Scientist: The target is a lipocalin-like protein from Prolixibacteraceae.

Its sequence: MSDTIDITGRWLFSEDFGYGTDSGYVDLEQKGSRLSGTLQFAEQIEGEETFIVRQEIYGTVTGRIVSMKSKSCEILFNNQDITYELDSWKGKITDEGKITGNSIDDEGTTGRFVMERVNVQTSRSSDDISFGIN

The starting minibinder: QDKEEEYEEYKRNLEELFDKADFVFDMMKIVKEKGKKGEISPEEAKNIMKNLESLFKQITKQISKLIKKRKKELKEQ

Colleague: The structures and binding effects here may be plausible, but all are computed, not measured.

Scientist: What happens with F18Y in the binder's helix 1 and S64H in helix 2?

Colleague: Predicted affinity falls sharply. In the starting design, F18 lies against the target's G24, Y25, Q40, F41 and A42, while S64 hydrogen-bonds to its Q44 and T50. The variant has no reliable placement, so its contacts are unknown. An added hydroxyl or the bulkier histidine may fit poorly. We keep the starting design as the parent sequence.

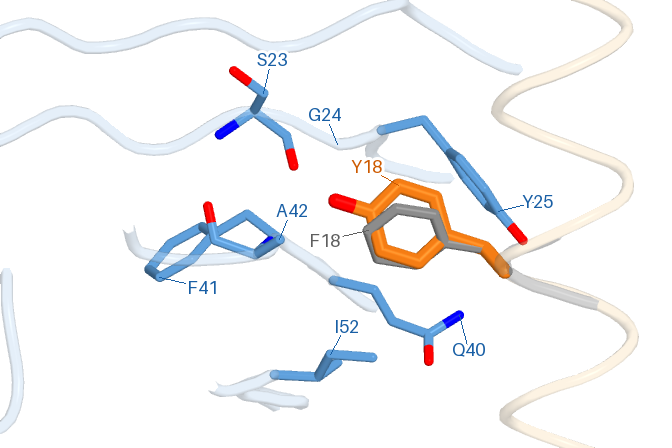
F18Y laid onto the parent's pose near target Y25, Q40 and F41, with the old side chain gray, the new one orange and target residues blue. These views use one predicted model apiece and draw its polar contacts as dashes; some don't hold up in repeat predictions, and the text doesn't count them.

Scientist: How about D26N and K29G in helix 1, with E53L and F56Y in helix 2?

Colleague: This variant is far less likely to bind, by the model. Binder D26 and K29 give up salt bridges to target R54 and E74, respectively. L53 still touches the target's F77, while Y56 keeps L76 but trades F77 for I52. The lost charge pairs could matter, as could glycine's tendency to weaken a helix.

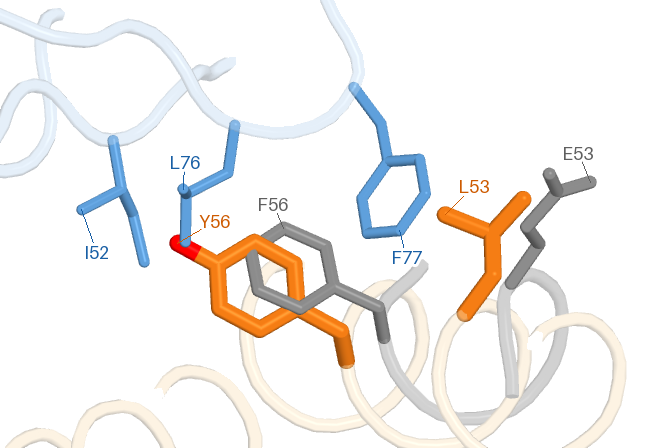
F56Y and E53L beside target I52, L76 and F77.

Scientist: And F56V with T60S, both in helix 2?

Colleague: Computed binding goes down. Valine still reaches the target's F77 but loses L76, and serine only grazes target T50, where threonine sits snugly. Both side chains shrink, probably leaving this largely nonpolar patch underfilled.

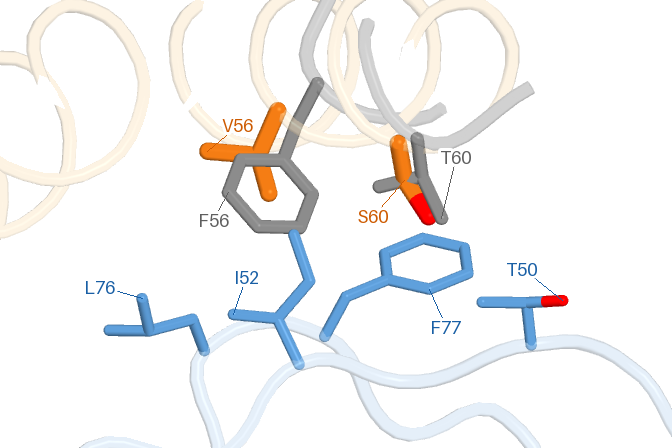
F56V and T60S near target T50, I52, L76 and F77.

Scientist: What does E15L do in helix 1?

Colleague: It raises predicted affinity. The glutamate's salt bridge to target R10 disappears, but leucine stays against that arginine and adds target Y25. Binder M28 also picks up target F77. Covering an aromatic ring and arginine's hydrocarbon stem seems worth more here than the charge pair. E15L joins the parent sequence.

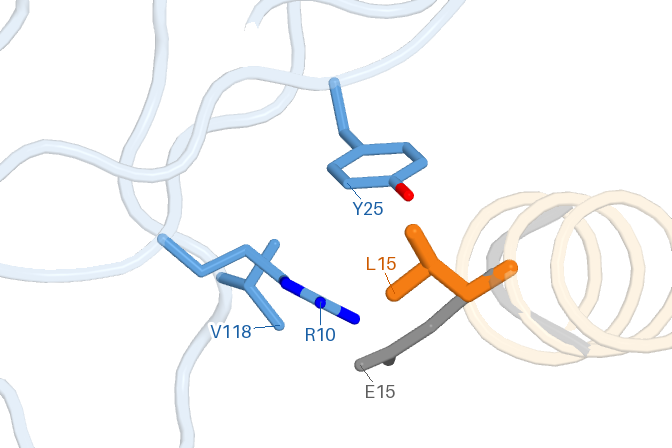
E15L with target R10, Y25 and V118.

Scientist: What about S64A in helix 2?

Colleague: Computed binding holds about level. Alanine cannot make serine's side-chain hydrogen bonds to target Q44 and T50, but still rests against T50. Those bonds look dispensable, perhaps because water can replace them. The parent sequence keeps serine.

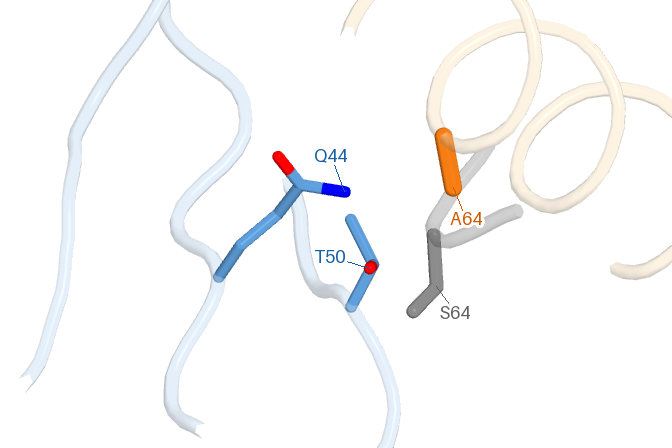
S64A next to target Q44 and T50.

Scientist: Suppose we combine F18Y, F25K and K29L in helix 1 with I63V in helix 2?

Colleague: Predicted affinity falls steeply. The binder settles in a different pose: Y18 and L29 meet the target's tail, at S125 and I129 and at V120, respectively. K25 loses the phenylalanine's contacts with target E74, L76 and F77, and V63 has no lasting partner. Both variants carrying F18Y fare badly, though neither isolates it.

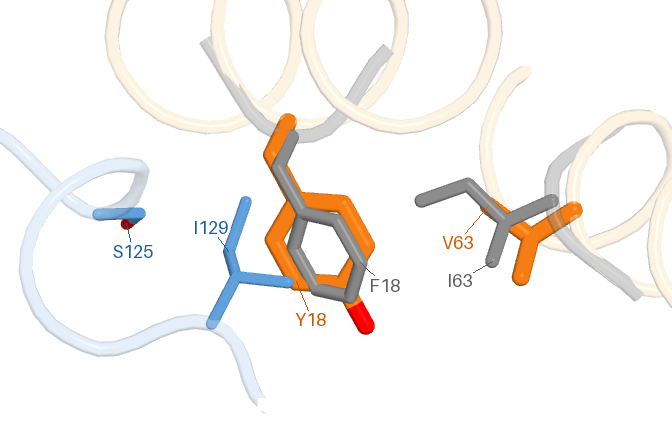
F18Y and I63V, with the old binder laid onto the new pose and target S125 and I129 drawn.

Scientist: What comes of F56Y, S64N, I67E and K71Y, all in helix 2?

Colleague: The variant is about as likely to bind as the parent sequence, by the model. The pose shifts, and Y56 keeps target L76 and F77 while hydrogen-bonding to the backbone of I52 and L76. N64 preserves the bonds to target Q44 and T50, and E67 bonds to S23, but Y71 loses lysine's links to T21 and Q44. Gains may offset losses, and the swaps are not kept.

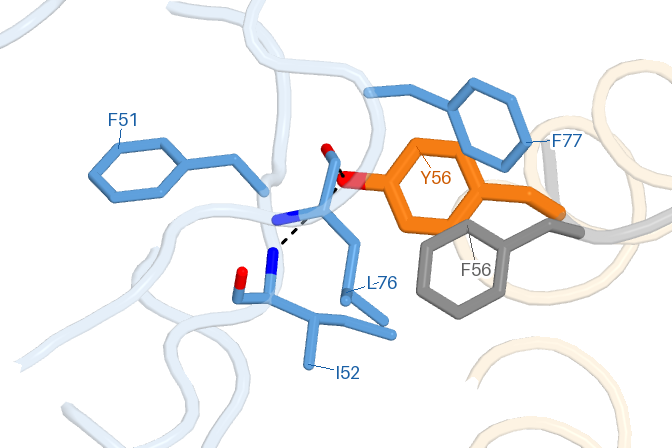
F56Y near target I52, L76 and F77, with the old binder laid onto the new pose.

Scientist: And D22N with F25Y, in helix 1?

Colleague: Computed binding goes up. Aspartate has a hydrogen bond to target Q40 and a salt bridge to R54; asparagine hydrogen-bonds to both and to the target's Y25. The binder's new Y25 keeps the ring contacts with target E74, L76 and F77, and its hydroxyl bonds to E74. Asparagine both donates and accepts hydrogen bonds, which may suit this polar cluster. The swaps share the credit and enter the parent sequence.

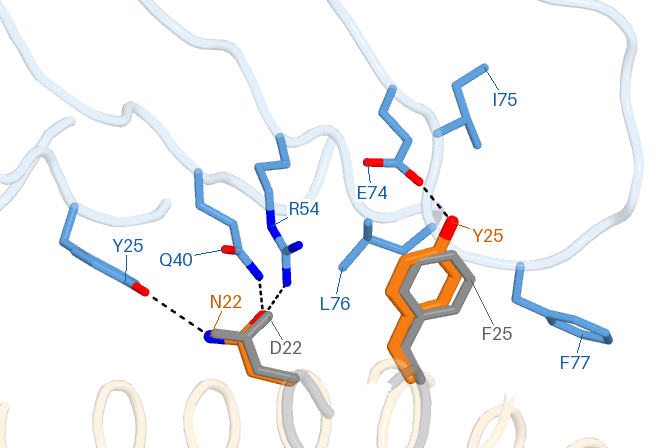
F25Y and D22N among target Y25, Q40, R54, E74 and L76.

Scientist: How do K11E and L14F fare in helix 1?

Colleague: Predicted affinity falls. E11 keeps lysine's contact with target L12 and adds a hydrogen bond to the N119 backbone. F14 covers target L12, S23 and G24, more than leucine does. Binder Y7, however, loses its packing against target L12 and E116. That may be the cost, but the contacts don't clearly explain the drop.

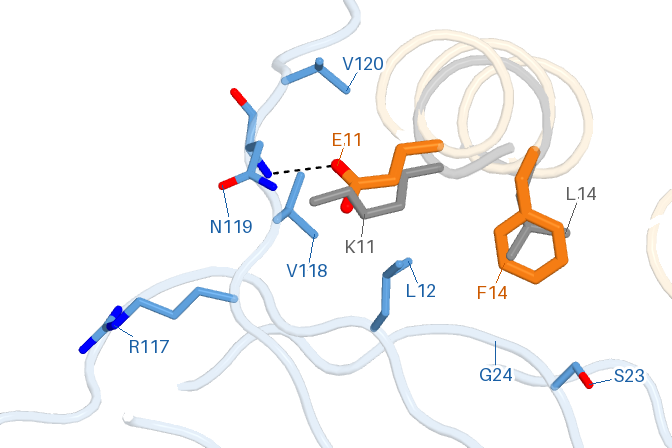
K11E and L14F near target L12, S23, G24 and N119, with the old binder laid onto the new pose.

Scientist: What about E8I and L14K in helix 1, plus E53Q and I67F in helix 2?

Colleague: That makes the design less likely to bind, by the model. I8 newly reaches target S126, K14 hydrogen-bonds to S23 and the G24 backbone, Q53 keeps F77, and F67 adds A42. Elsewhere, contacts reshuffle, with binder L15 leaving target R10 and binder Y7 leaving L12. Partly burying a lysine could cost more than its new bonds repay.

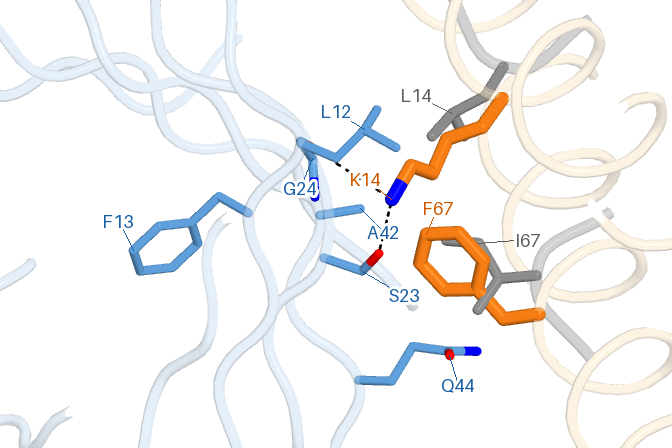
I67F and L14K beside target S23, G24, A42 and Q44.

Scientist: Does M27Q in helix 1 change anything?

Colleague: Predicted affinity is essentially unchanged. Neither side chain keeps contact with the target, which probably explains the indifference. Methionine stays.

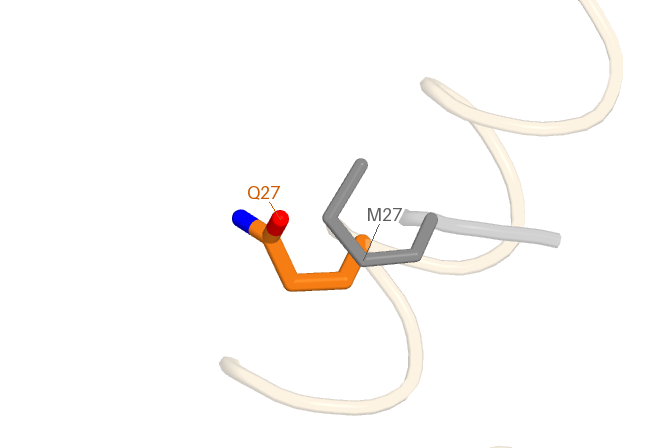
M27Q, with no target residue close enough to draw.

Scientist: And F18E with N22V, in helix 1?

Colleague: Computed binding goes down drastically. The model cannot place this variant with confidence. Glutamate would put a charge where phenylalanine covers the target's strands, and valine cannot make asparagine's hydrogen bonds to target Y25, Q40 and R54. Either could be responsible.

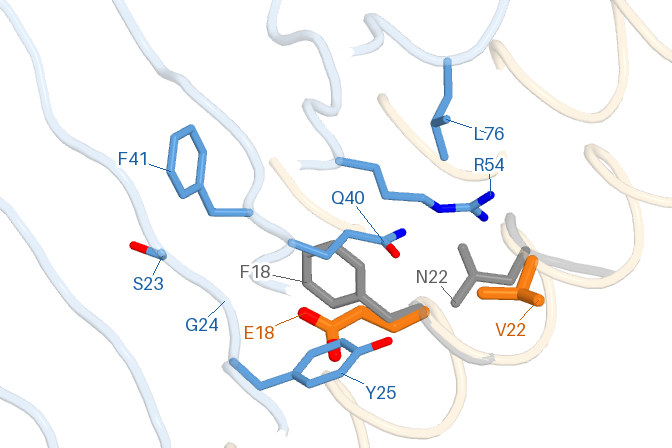
F18E and N22V laid onto the parent's pose near target Y25, Q40, F41 and R54.

Scientist: What does K65A do in helix 2?

Colleague: It leaves computed binding about where it is. This position makes no persistent target contact before or after, so its charge seems unimportant to the interface. The swap is not kept.

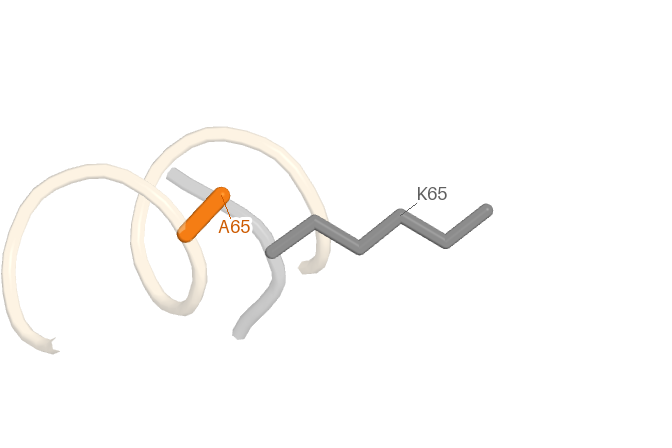
K65A, with no target residue near enough to show.

Scientist: How about E8K in helix 1 and K68A in helix 2?

Colleague: By the model, the likelihood of binding hardly moves. Position 8 stays clear of the target with either charge, and alanine removes only a glancing contact with target Q44. Binder M28 and S64 also lose some contact, apparently at little cost. The parent sequence stands.

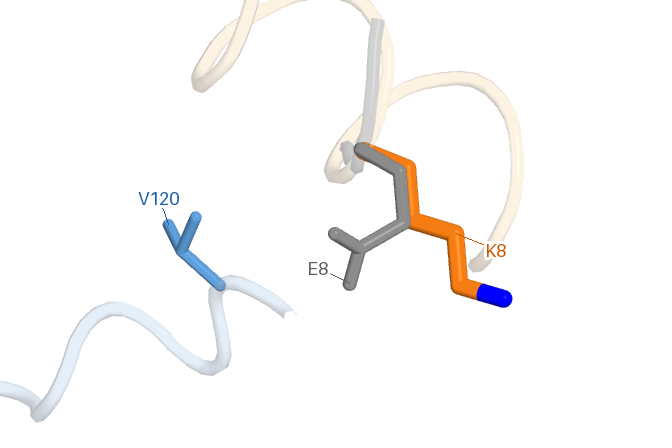
E8K with target V120.

Scientist: What happens with K11E, F18M and A21L in helix 1, along with S64A in helix 2?

Colleague: Predicted affinity rises. E11 touches target L12 and V118 and bonds to the N119 backbone. M18 holds target Y25, Q40 and F41 but gives up G24, A42 and I52. L21 sits firmly against I52, which alanine only brushes, and A64 stays against target T50. Binder Y10 and L15 gain target L12, and binder T60 gains I52.

Flexible methionine and the larger leucine may share this surface well. No swap can take the credit, although S64A alone is neutral in an earlier parent and K11E also appears in a losing pair. All four go into the parent sequence.

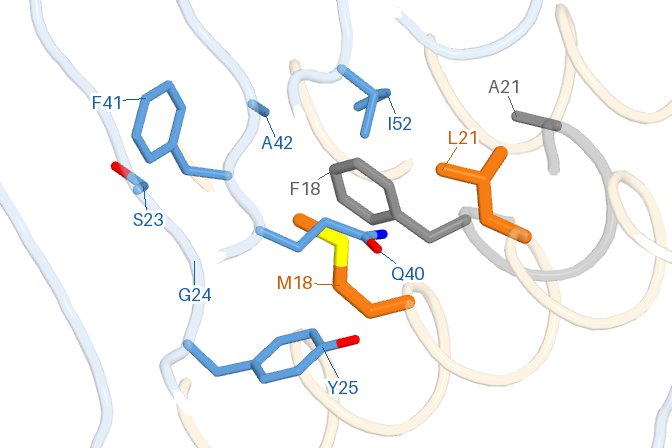
F18M and A21L near target Y25, Q40, F41 and I52.

Scientist: And E16K with Y25R, in helix 1?

Colleague: Computed binding goes down. Position 16 loses only a faint contact with target T122. R25 keeps target L76 and replaces tyrosine's hydrogen bond to E74 with a salt bridge, but brings positive charge near target R54. Repulsion and the missing ring may outweigh that bridge.

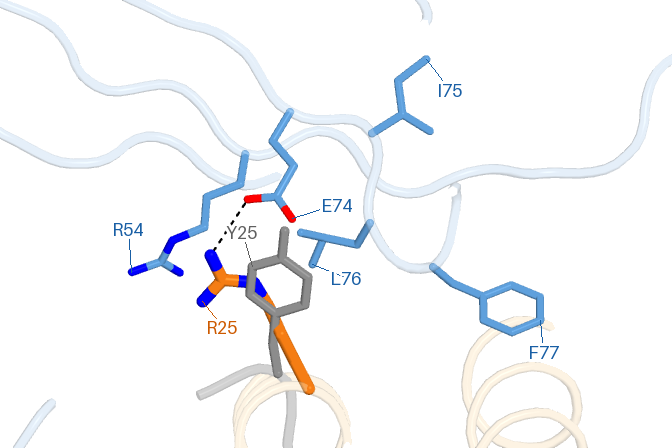
Y25R among target R54, E74, L76 and F77.

Scientist: What about L14F in helix 1 with T60V in helix 2?

Colleague: Predicted affinity stays much the same. F14 adds target L12 and S23 to leucine's contact with G24, and V60, shaped like threonine, keeps target T50 and I52. Meanwhile binder Y7, Y10 and M18 lose contact with target E116, L12 and Q40, respectively. The larger ring may just redistribute the packing. Neither swap is kept.

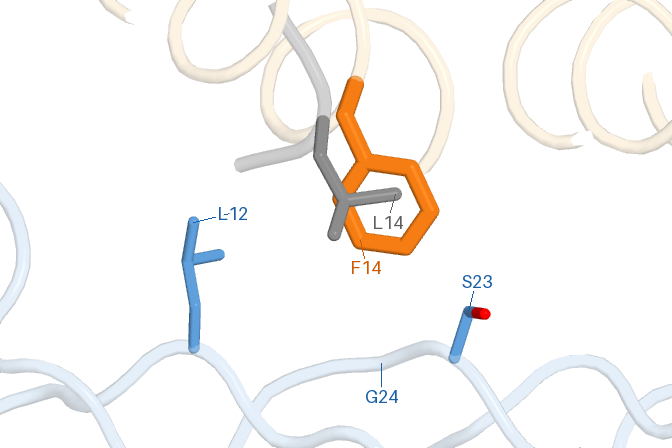
L14F beside target L12, S23 and G24.

Scientist: And Y10M and M18I in helix 1, with F56K and K71H in helix 2?

Colleague: The variant is much less likely to bind, by the model. It adopts another pose, where none of the new side chains holds on to the target. Their contacts with target L12, the Y25 patch, L76, F77, T21 and Q44 are gone. Branched isoleucine may fit poorly, and lysine seems ill suited to a hydrophobic patch, but the effects cannot be separated.

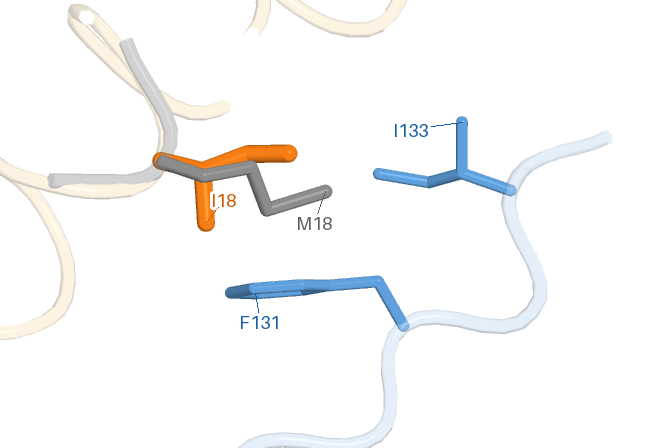
M18I with target F131 and I133, the old binder laid onto the new pose.

Scientist: Which design comes out best overall?

Colleague: The parent sequence carrying K11E, E15L, F18M, A21L, D22N, F25Y and S64A. Its predicted affinity is far above the starting design's, and its interface is confidently modelled.

Its sequence: QDKEEEYEEYERNLLELMDKLNFVYDMMKIVKEKGKKGEISPEEAKNIMKNLESLFKQITKQIAKLIKKRKKELKEQ

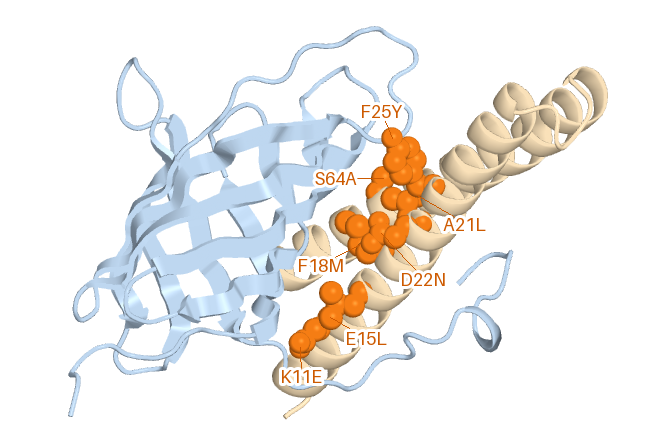
The whole final complex, target pale blue and binder pale orange, with side chains that differ from the start as orange spheres.

Scientist: So what does this target want from a binder?

Colleague: The predictions favor nonpolar coverage of its strands by helix 1: leucine at binder position 15 against target R10 and Y25, methionine or phenylalanine at 18 over target Y25, Q40 and F41, and probably leucine at 21 against I52. Beside these, they favor neutral hydrogen bonders: asparagine at 22 for target Y25, Q40 and R54, and tyrosine at 25 for E74.

In helix 2, they favor an aromatic ring at 56 against target L76 and F77, threonine or valine at 60, and a small residue at 64. Binder positions 27 and 65 look tolerant.

The swaps to avoid are tyrosine, glutamate or isoleucine at 18, positive charge at 25, valine or lysine at 56, and stripping the charges from 26 and 29. Those warnings all come from combined swaps, so each is tentative. Extra contacts or salt bridges alone do not guarantee higher predicted affinity.